Binder design against major sperm protein from Meloidogyne

Target, Meloidogyne major sperm protein: MPTHQLNTSITSVNFFKSAASTIAMAVQVDPPSVQLPAGGGNVALKLINAGLEQRFAYKLRSSNNEHYRVNPVFGFVEPNSAATITVDRLPGPPKADDRLEICFTTVPPDAADARALFPPGSSGDFKLDVPVAAT

Starting minibinder: SALRRRRRKLKRLLRKMRRKLERLEQQLEEAREAGEPPDGPRSMRLRRKIRALKEKMFEVNDEISYLAEMINPTGELGAYDDDDQ

This is the structural model for those sequences.
Amino acid sequence: MPTHQLNTSITSVNFFKSAASTIAMAVQVDPPSVQLPAGGGNVALKLINAGLEQRFAYKLRSSNNEHYRVNPVFGFVEPNSAATITVDRLPGPPKADDRLEICFTTVPPDAADARALFPPGSSGDFKLDVPVAAT
Amino acid sequence: SALRRRRRKLKRLLRKMRRKLERLEQQLEEAREAGEPPDGPRSMRLRRKIRALKEKMFEVNDEISYLAEMINPTGELGAYDDDDQ
């Protein structure tokens, strides 16, 4: 039964994530979701780059610019380091289906302007979704 | 300026899209109240339309934020001026 090569090829793909998936696993967000009072509050998101070599630029996108303020909207996270993003909730009605999207792209070590790396409509090389609810 | 006019146009579009979203969500609720199954053809069609509209609204929000940063860089998402009226 000469199917071992095909099975091995499938297994190799399953064992080794794509380069994009590997990069996405090197960057994590903590907490992975946000819950805030509908009347107002804040939380810090920690972007953790556990990679040893690759610097990333990031951009924040939001489903609800009316009730949330996110700072900074652009930045960098260095290898083996973390960055902090503040999310502020403005008063408004409860809502359970909002989200933030954190877009990432790889950058050279000397890049100085993260905003320039995200033209309009760009979502970078990979992204993390952060569910956001207000109760 | 042209950037402020474009941002105001997108803000008006987003309000129109929010009203359409509200109408679709009301139709989905009406299907539930009429006893239609949640996996029935109308409910599934409505949910697909709602998801697609939410994705379009997300992209419009992103362009508004980009224009706001070009007009007055603050480094804060959502911090754009309402005085564009």
């Amino acid at each position: 039964m000469p199917t071992h090569q095909l099975n091995t090829s499938i297994t190799s793909v399953n064992f080794f994530k794509s380069a994009a998936s590997t990069i996405a696993m090197a960057v994590q967000v903590d907490p992975p979701s946000v819950q805030l009072p509908a009347g107002g509050g804040n939380v810090a998101l920690k972007l953790i780059n556990a990679g040893l070599e690759q610097r990333f630029a990031y951009k924040l996108r939001s489903s609800n610019n009316e009730h949330y303020r996110v700072n900074p909207v652009f930045g960098f996270v260095e290898p083996n380091s973390a960055a902090t993003i503040t999310v502020d909730r403005l008063p408004g009605p409860p809502k359970a289906d909002d989200r933030l999207e954190i877009c990432f792209t790889t950058v050279p070590p000397d890049a100085a302007d993260a905003r320039a790396l995200f033209p309009p409509g760009s979502s970078g090389d990979f992204k993390l979704d952060v569910p956001v609810a207000a109760t | 300026s042209a950037l402020r006019r474009r941002r105001r146009k997108l803000k008006r579009l987003l309000r129109k899209m929010r009203r359409k979203l509200e109408r679709l969500e009301q139709q989905l609720e009406e299907a539930r109240e009429a006893g239609e199954p949640p996996d029935g053809p109308r409910s599934m069609r409505l949910r697909r339309k709602i998801r697609a509209l939410k994705e379009k609204m997300f992209e419009v929000n992103d362009e508004i934020s980009y224009l706001a940063e070009m007009i007055n860089p603050t480094g804060e998402l959502g911090a754009y001026d309402d005085d564009d009226q």

All structures here, and all judgments of whether a mutation helped or hurt binding, came from computation rather than measurement.

Step 1. With E59Y applied, binding was predicted to weaken. Glu59, on the binder's second helix, had formed a salt bridge with Arg61 on a target strand, whereas tyrosine only grazed that arginine. The ring apparently offered too little to replace the charge pairing, so the starting design remained the running best.

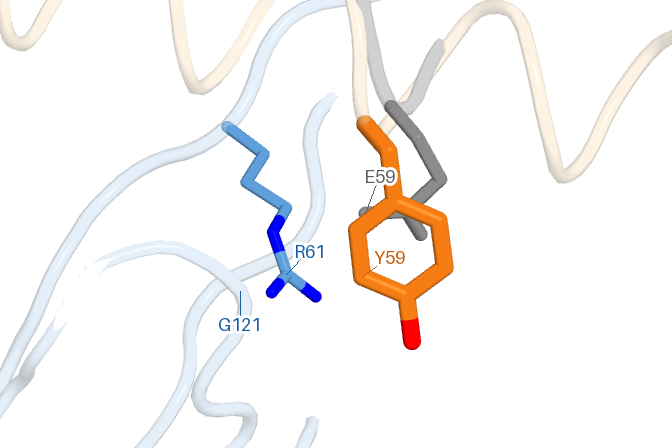
Close-up of E59Y near target Arg61 and Gly121, with the old side chain in gray, the new one in orange and target residues in blue. In every panel, a dashed line is a polar contact in that particular model; the discussion ignores those that don't recur across predictions.

Step 2. L77A likely disfavored complex formation, and by a wide margin. Leu77, in the loop after the binder's second helix, had rested against target Leu60, Arg61, Ser62, Val70 and Val73, with a backbone-to-backbone hydrogen bond to Val70. The alanine variant could not be placed reliably on the target. A methyl group was probably too small to fill this partly hydrophobic site, and Leu77 stayed.

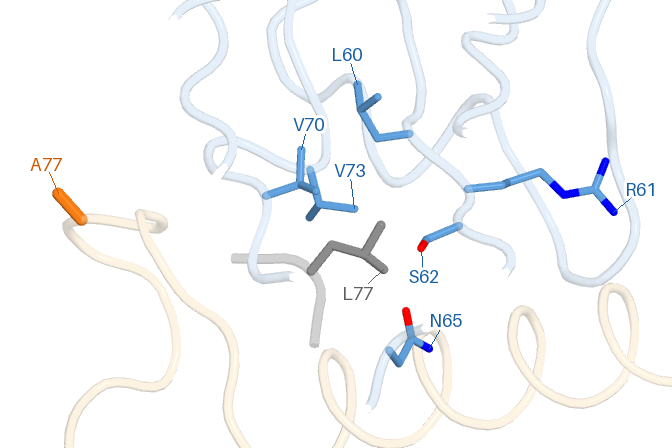
L77A laid onto the earlier design's pose, among target Leu60, Arg61, Ser62, Val70 and Val73.

Step 3. For F58H with L77V, the computed change in binding was a large decrease. Phe58, on the binder's second helix, had lain against target Arg61, Ser62, Ser63, Arg99 and Glu101. Histidine is smaller and more polar, and valine has less reach than leucine. No dependable complex emerged, so the blame could not be divided, and neither mutation was kept.

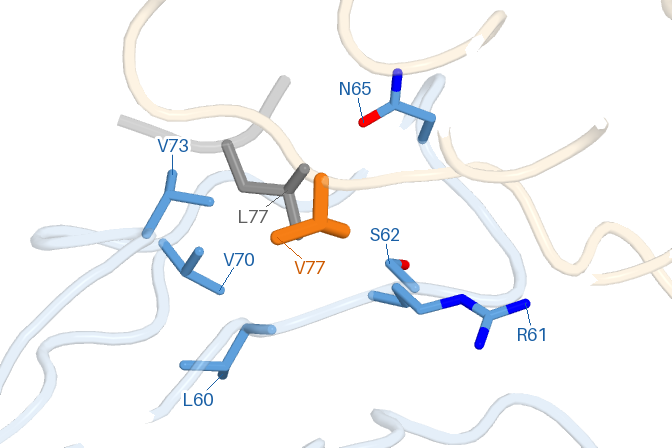
L77V, with target Leu60, Arg61, Ser62, Val70 and Val73 around it.

Step 4. E76K was evaluated next, and the prediction was roughly neutral. Glu76, in the binder's loop, had touched target Arg69 and Asn71, while lysine touched only Asn71. That a charge reversal mattered so little suggested that the negative charge was not essential here. With nothing gained, the running best stood.

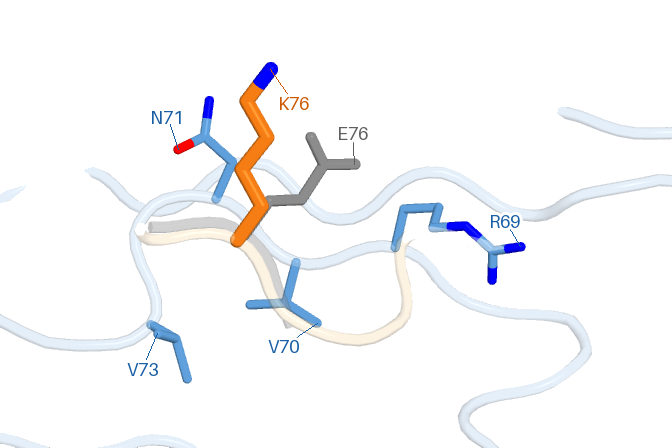
E76K beside target Arg69, Val70, Asn71 and Val73.

Step 5. The predicted affinity of E69Y trailed far behind that of the running best. Glu69, late in the binder's second helix, had leaned against Arg115 on a target helix. The tyrosine variant had no trustworthy placement to inspect, but a bulky ring may have fitted poorly where a slimmer, flexible polar side chain had been. It was dropped.

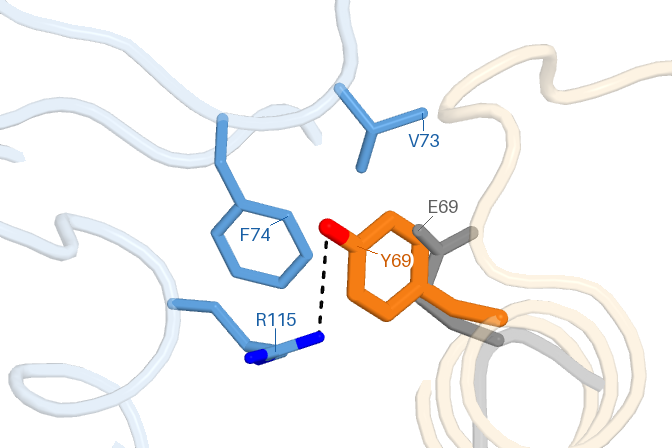
E69Y near target Val73, Phe74 and Arg115.

Step 6. The G75I variant was expected to associate far less readily than the running best. Binder Gly75 had made a backbone-to-backbone hydrogen bond with target Val73, and with isoleucine the binding mode became uncertain. Glycine permits backbone angles that a beta-branched residue resists, so the loop may have lost the shape needed for that bond. The glycine was retained.

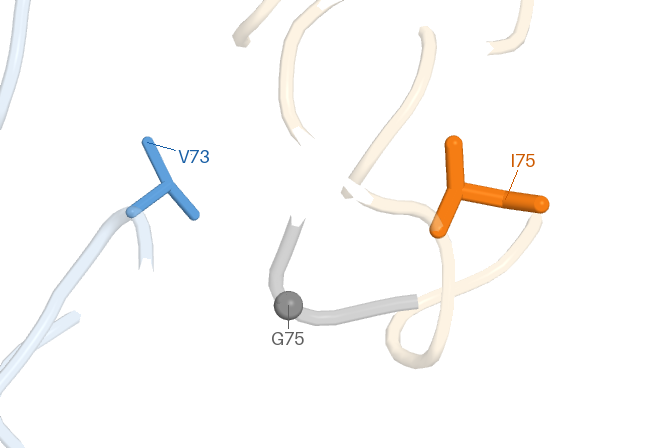
G75I superimposed on the earlier design's pose, next to target Val73.

Step 7. When D62G and L77I were applied together, modelled binding weakened sharply. Asp62, on the binder's second helix, had formed salt bridges with target Lys59 and Arg61. Glycine removes that charge and tends to destabilize helices, while isoleucine moves the branch point of binder Leu77 closer to the backbone. Either could have explained why no convincing complex was found, and both were discarded.

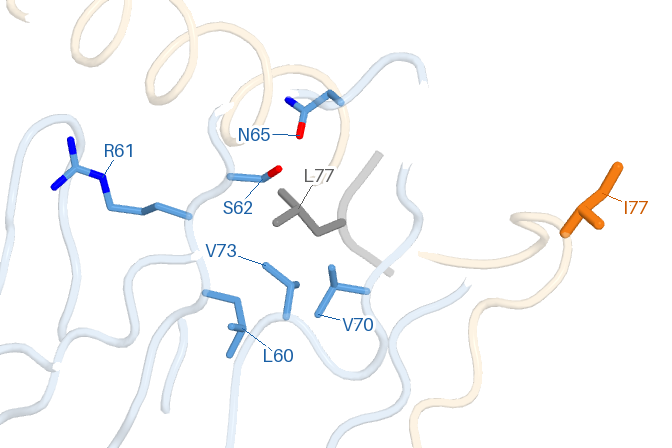
L77I overlaid on the earlier design's pose, surrounded by target Leu60, Arg61, Ser62, Val70 and Val73.

Step 8. R18Y combined with E59L likely worked strongly against complex formation. Arg18, on the binder's first helix, had paired with target Glu66, and binder Glu59 with target Arg61. Neither replacement can form a salt bridge, and the variant found no reliable position. The result agreed with step 1 but did not establish that Arg18 mattered by itself. The pair was rejected.

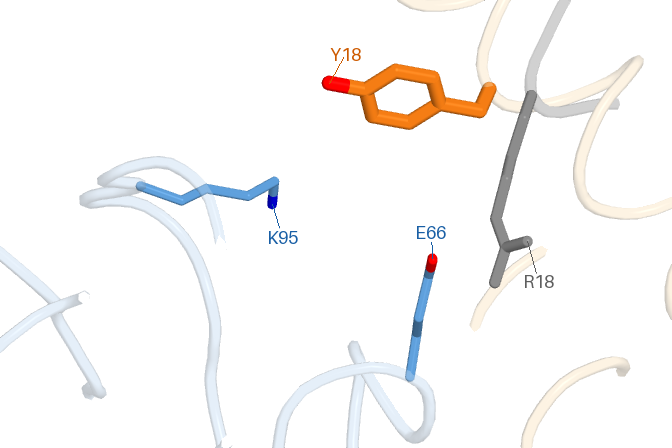
R18Y near target Glu66 and Lys95.

Step 9. For F58Y plus G75P, the calculation returned a large drop in binding. Tyrosine added a hydroxyl to the binder ring that had sat against target Arg61, Arg99 and their neighbors. Proline restricted the binder's loop and removed the backbone NH at the position that had bonded to target Val73. The complex was too uncertain to show which mattered more, so the starting design carried on.

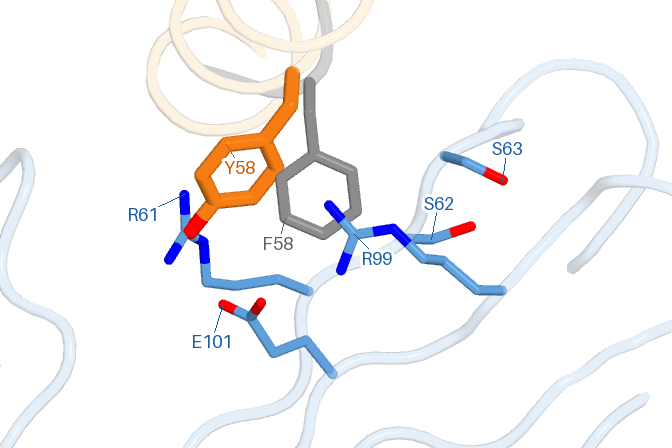
F58Y placed on the earlier design's pose, with target Arg61, Ser62, Ser63, Arg99 and Glu101.

Step 10. E25Q and N61E were assessed together, and the computed verdict was favorable. Glu25, on the binder's first helix, had been close to the like-charged target Asp97, which neutral Gln25 merely brushed. On the second helix, binder Asn61 had hydrogen bonded to the backbone of target Ser63 and, through its own backbone, to target Asn65. Glu61 instead rested against Ser63 and hydrogen bonded to Asn65. Reduced repulsion, a better fit to that target loop, or both may have helped. This double mutant became the running best.

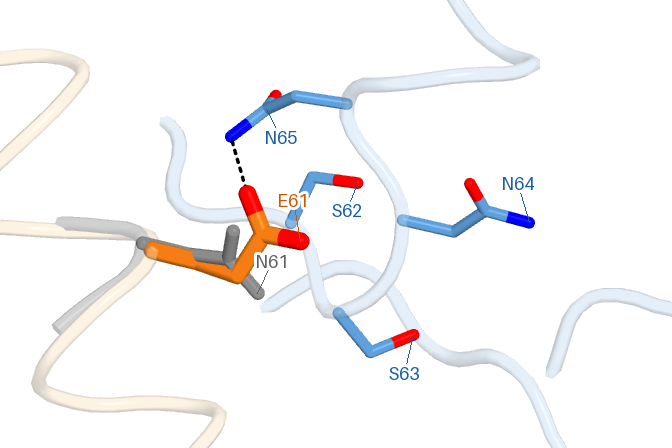
N61E alongside target Ser62, Ser63, Asn64 and Asn65.

Step 11. With E76D, predicted affinity fell well short of the new running best. The shorter binder side chain still touched target Asn71 but no longer Arg69, and binder Ser65 lost its hydrogen bond to target Asn65. Lysine had also given up Arg69 at little cost in step 4, so that loss alone was a poor explanation. Aspartate may have shifted the loop and disturbed the nearby interface, and it was not kept.

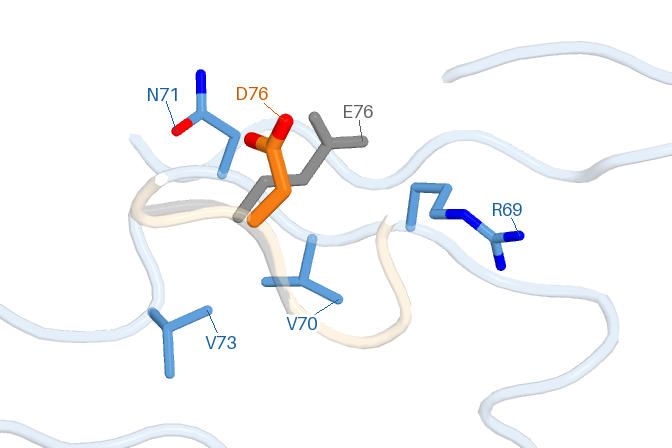
E76D next to target Arg69, Val70, Asn71 and Val73.

Step 12. The variant carrying E59I and L77M was predicted to associate much less readily. Isoleucine could not continue binder Glu59's salt bridge with target Arg61. Methionine put a flexible, unbranched chain in place of binder Leu77, which by now also touched target Asn65. No credible arrangement resulted, and since removing Glu59 had already hurt alone, methionine's share was unclear. Both were set aside.

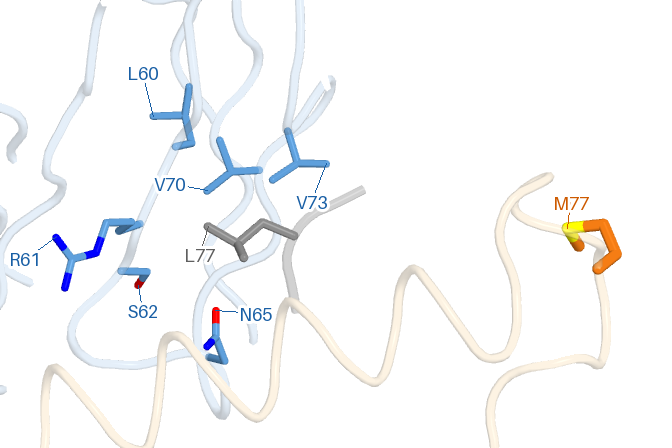
L77M mapped onto the earlier design's pose, among target Leu60, Arg61, Ser62, Asn65, Val70 and Val73.

Step 13. When F58Y was paired with L77M, binding was expected to weaken greatly. Both mutations look conservative, yet the variant could not be docked with any certainty. Binder Phe58 and Leu77 had each been fitted against a cluster of target residues, so even modest changes of shape may have been costly. Neither substitution was tested alone, and the running best was unchanged.

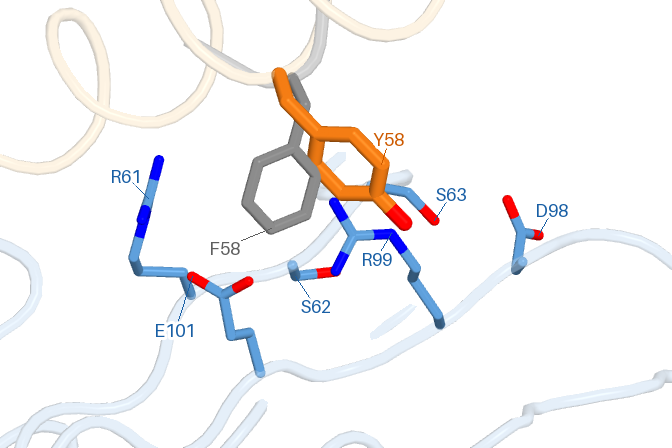
F58Y set on the earlier design's pose, near target Arg61, Ser63, Asp98, Arg99 and Glu101.

Step 14. F58R by itself likely made complex formation much less favorable. It left no well-defined complex where binder Phe58 had spanned target Arg61, Ser62, Ser63, Arg99 and Glu101. Arginine might have paired with Glu101, but it also brought positive charge toward the target's arginines and gave up the phenyl ring. The site seemed to prefer that ring despite its polar lining, and Phe58 stayed.

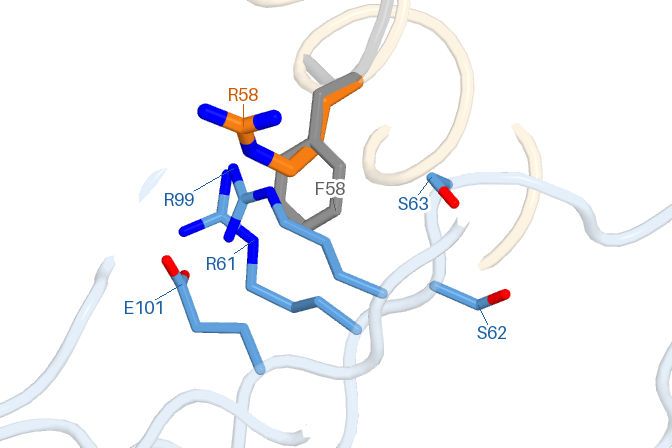
F58R laid over the earlier design's pose, facing target Arg61, Ser62, Ser63, Arg99 and Glu101.

Step 15. For A79I, the computed change in binding was essentially none. Ala79, in the binder's loop, had made only glancing contact with target Arg69, and isoleucine did the same. The extra hydrophobic bulk apparently found nothing useful to cover, so the alanine was carried forward.

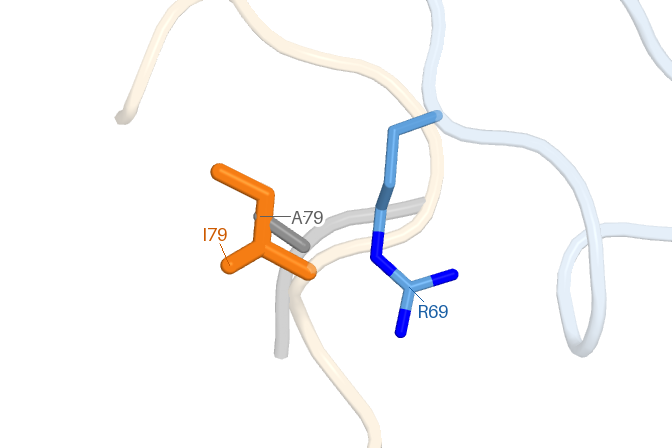
A79I beside target Arg69.

Step 16. E76R with L77A was evaluated, and the prediction was strongly unfavorable. Binder Arg76 touched target Asn71 but not Arg69. Binder Ala77 kept the backbone bond to target Val70 and contact with Val73, but lost Leu60, Arg61, Ser62 and Asn65. Binder Tyr80 gained contact with target Asn65, while binder Ser65 lost its hydrogen bond there. Given step 2, the missing leucine side chain was probably enough to explain the decline, even with the backbone bond intact. Neither mutation was kept.

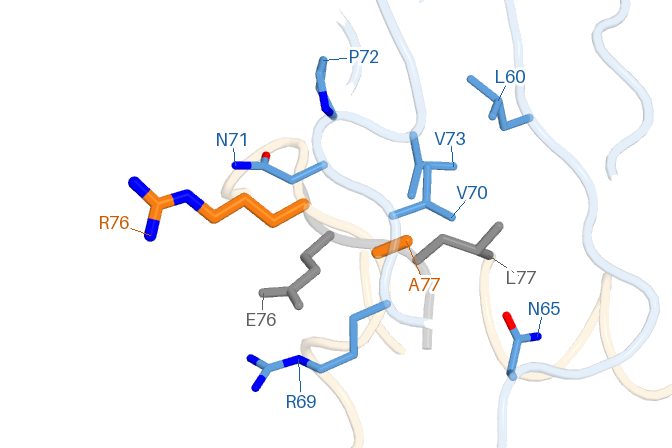
L77A and E76R with target Leu60, Asn65, Arg69, Val70, Asn71 and Val73.

Step 17. The affinity computed for F58L lagged far behind the running best. Leucine kept the binder position hydrophobic, yet the variant had no dependable binding mode. Together with step 14, this suggested that the patch around target Arg61 and Arg99 needed the broad, flat face of phenylalanine, which can lie along arginine side chains. Phe58 again stayed.

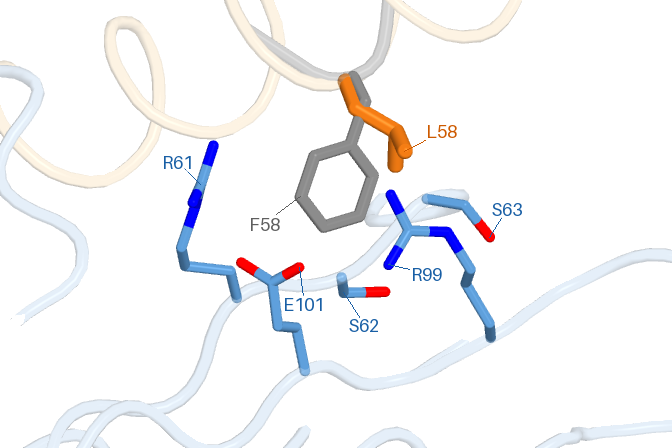
F58L superimposed on the earlier design's pose, with target Arg61, Ser62, Ser63, Arg99 and Glu101.

Step 18. The Y66D variant was predicted to associate more readily than the running best. Tyr66, on the binder's second helix, had rested on Pro120 in a target loop. Aspartate preserved that contact and added a salt bridge with target Lys59, already a partner of binder Asp62. Charge pairing seemed to be worth more here than aromatic bulk, and Y66D joined the running best.

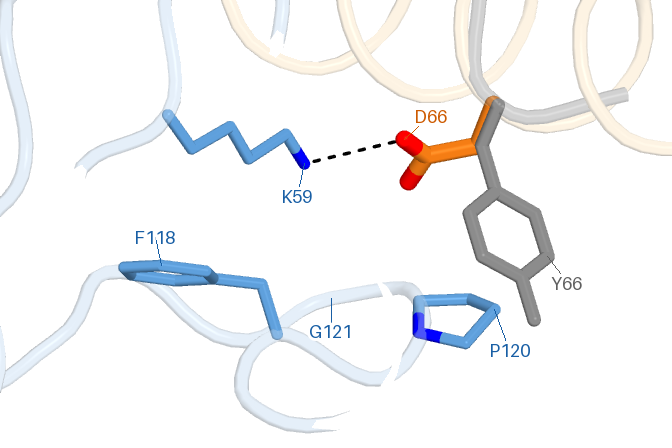
Y66D near target Lys59, Phe118, Pro120 and Gly121.

Step 19. When E69Q and E76Y were applied, modelled binding strengthened. Binder Glu69 had by then formed a salt bridge with target Arg115, which Gln69 replaced with a hydrogen bond. Binder Tyr76 lay against target Arg69 and Asn71, as the glutamate had. New hydrogen bonds also appeared, from the backbone of binder Thr74 to target Arg115, and from that of binder Ala79 to target Arg69 and the Asn65 backbone. The loop may have seated better, though neither mutation could be credited alone. Both were carried forward.

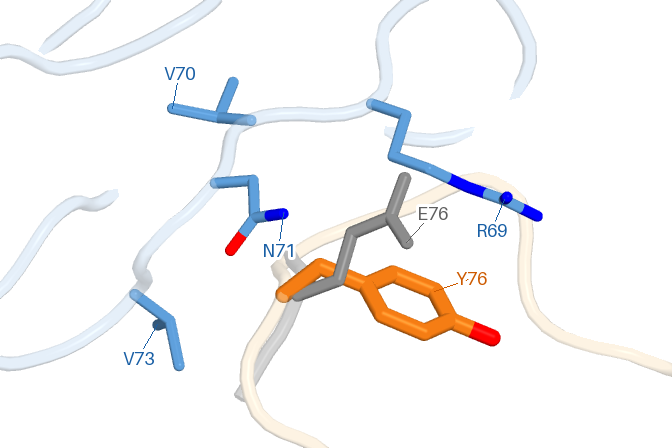
E76Y with target Arg69, Val70, Asn71 and Val73.

The best design overall came from step 19 and carried E25Q, N61E, Y66D, E69Q and E76Y. It was predicted to bind far better than the starting design, with a confidently modelled interface.

Final sequence: SALRRRRRKLKRLLRKMRRKLERLQQQLEEAREAGEPPDGPRSMRLRRKIRALKEKMFEVEDEISDLAQMINPTGYLGAYDDDDQ

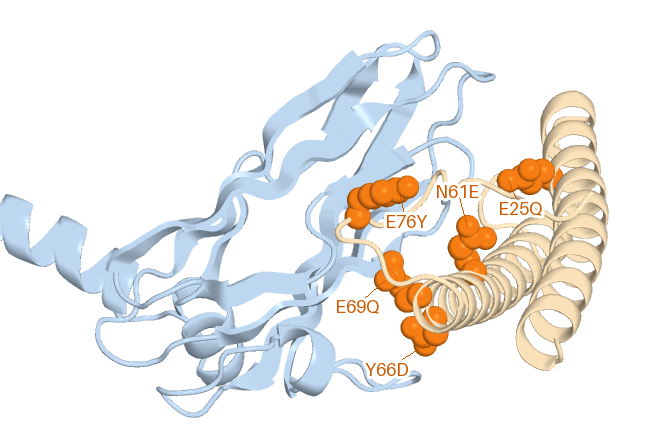
The whole final complex, with the target in pale blue, the binder in pale orange and side chains that differ from the start as orange spheres.

The predictions favored a binder built around Phe58 and Leu77: a phenyl ring against target Arg61, Arg99 and their neighbors, and a leucine against target Leu60, Val70 and Val73. Around these, they favored acidic residues at binder positions 59, 62 and 66, facing target Lys59 and Arg61. The best design also paired binder Lys54 with target Asp97 and bonded binder Ser65 to target Asn65, though neither position was varied.

In the binder's loop, the predictions favored glycine at 75, with backbone bonds from positions 75, 77 and 79 holding the loop to the target. Binder Gln25 with Glu61, and Gln69 with Tyr76, were supported only as pairs. Position 76 tolerated lysine, and extra bulk at 79 brought no gain. The changes to avoid were replacing Phe58, Leu77 or Gly75, removing the charge at 59, putting tyrosine at 69, and shortening position 76 to aspartate.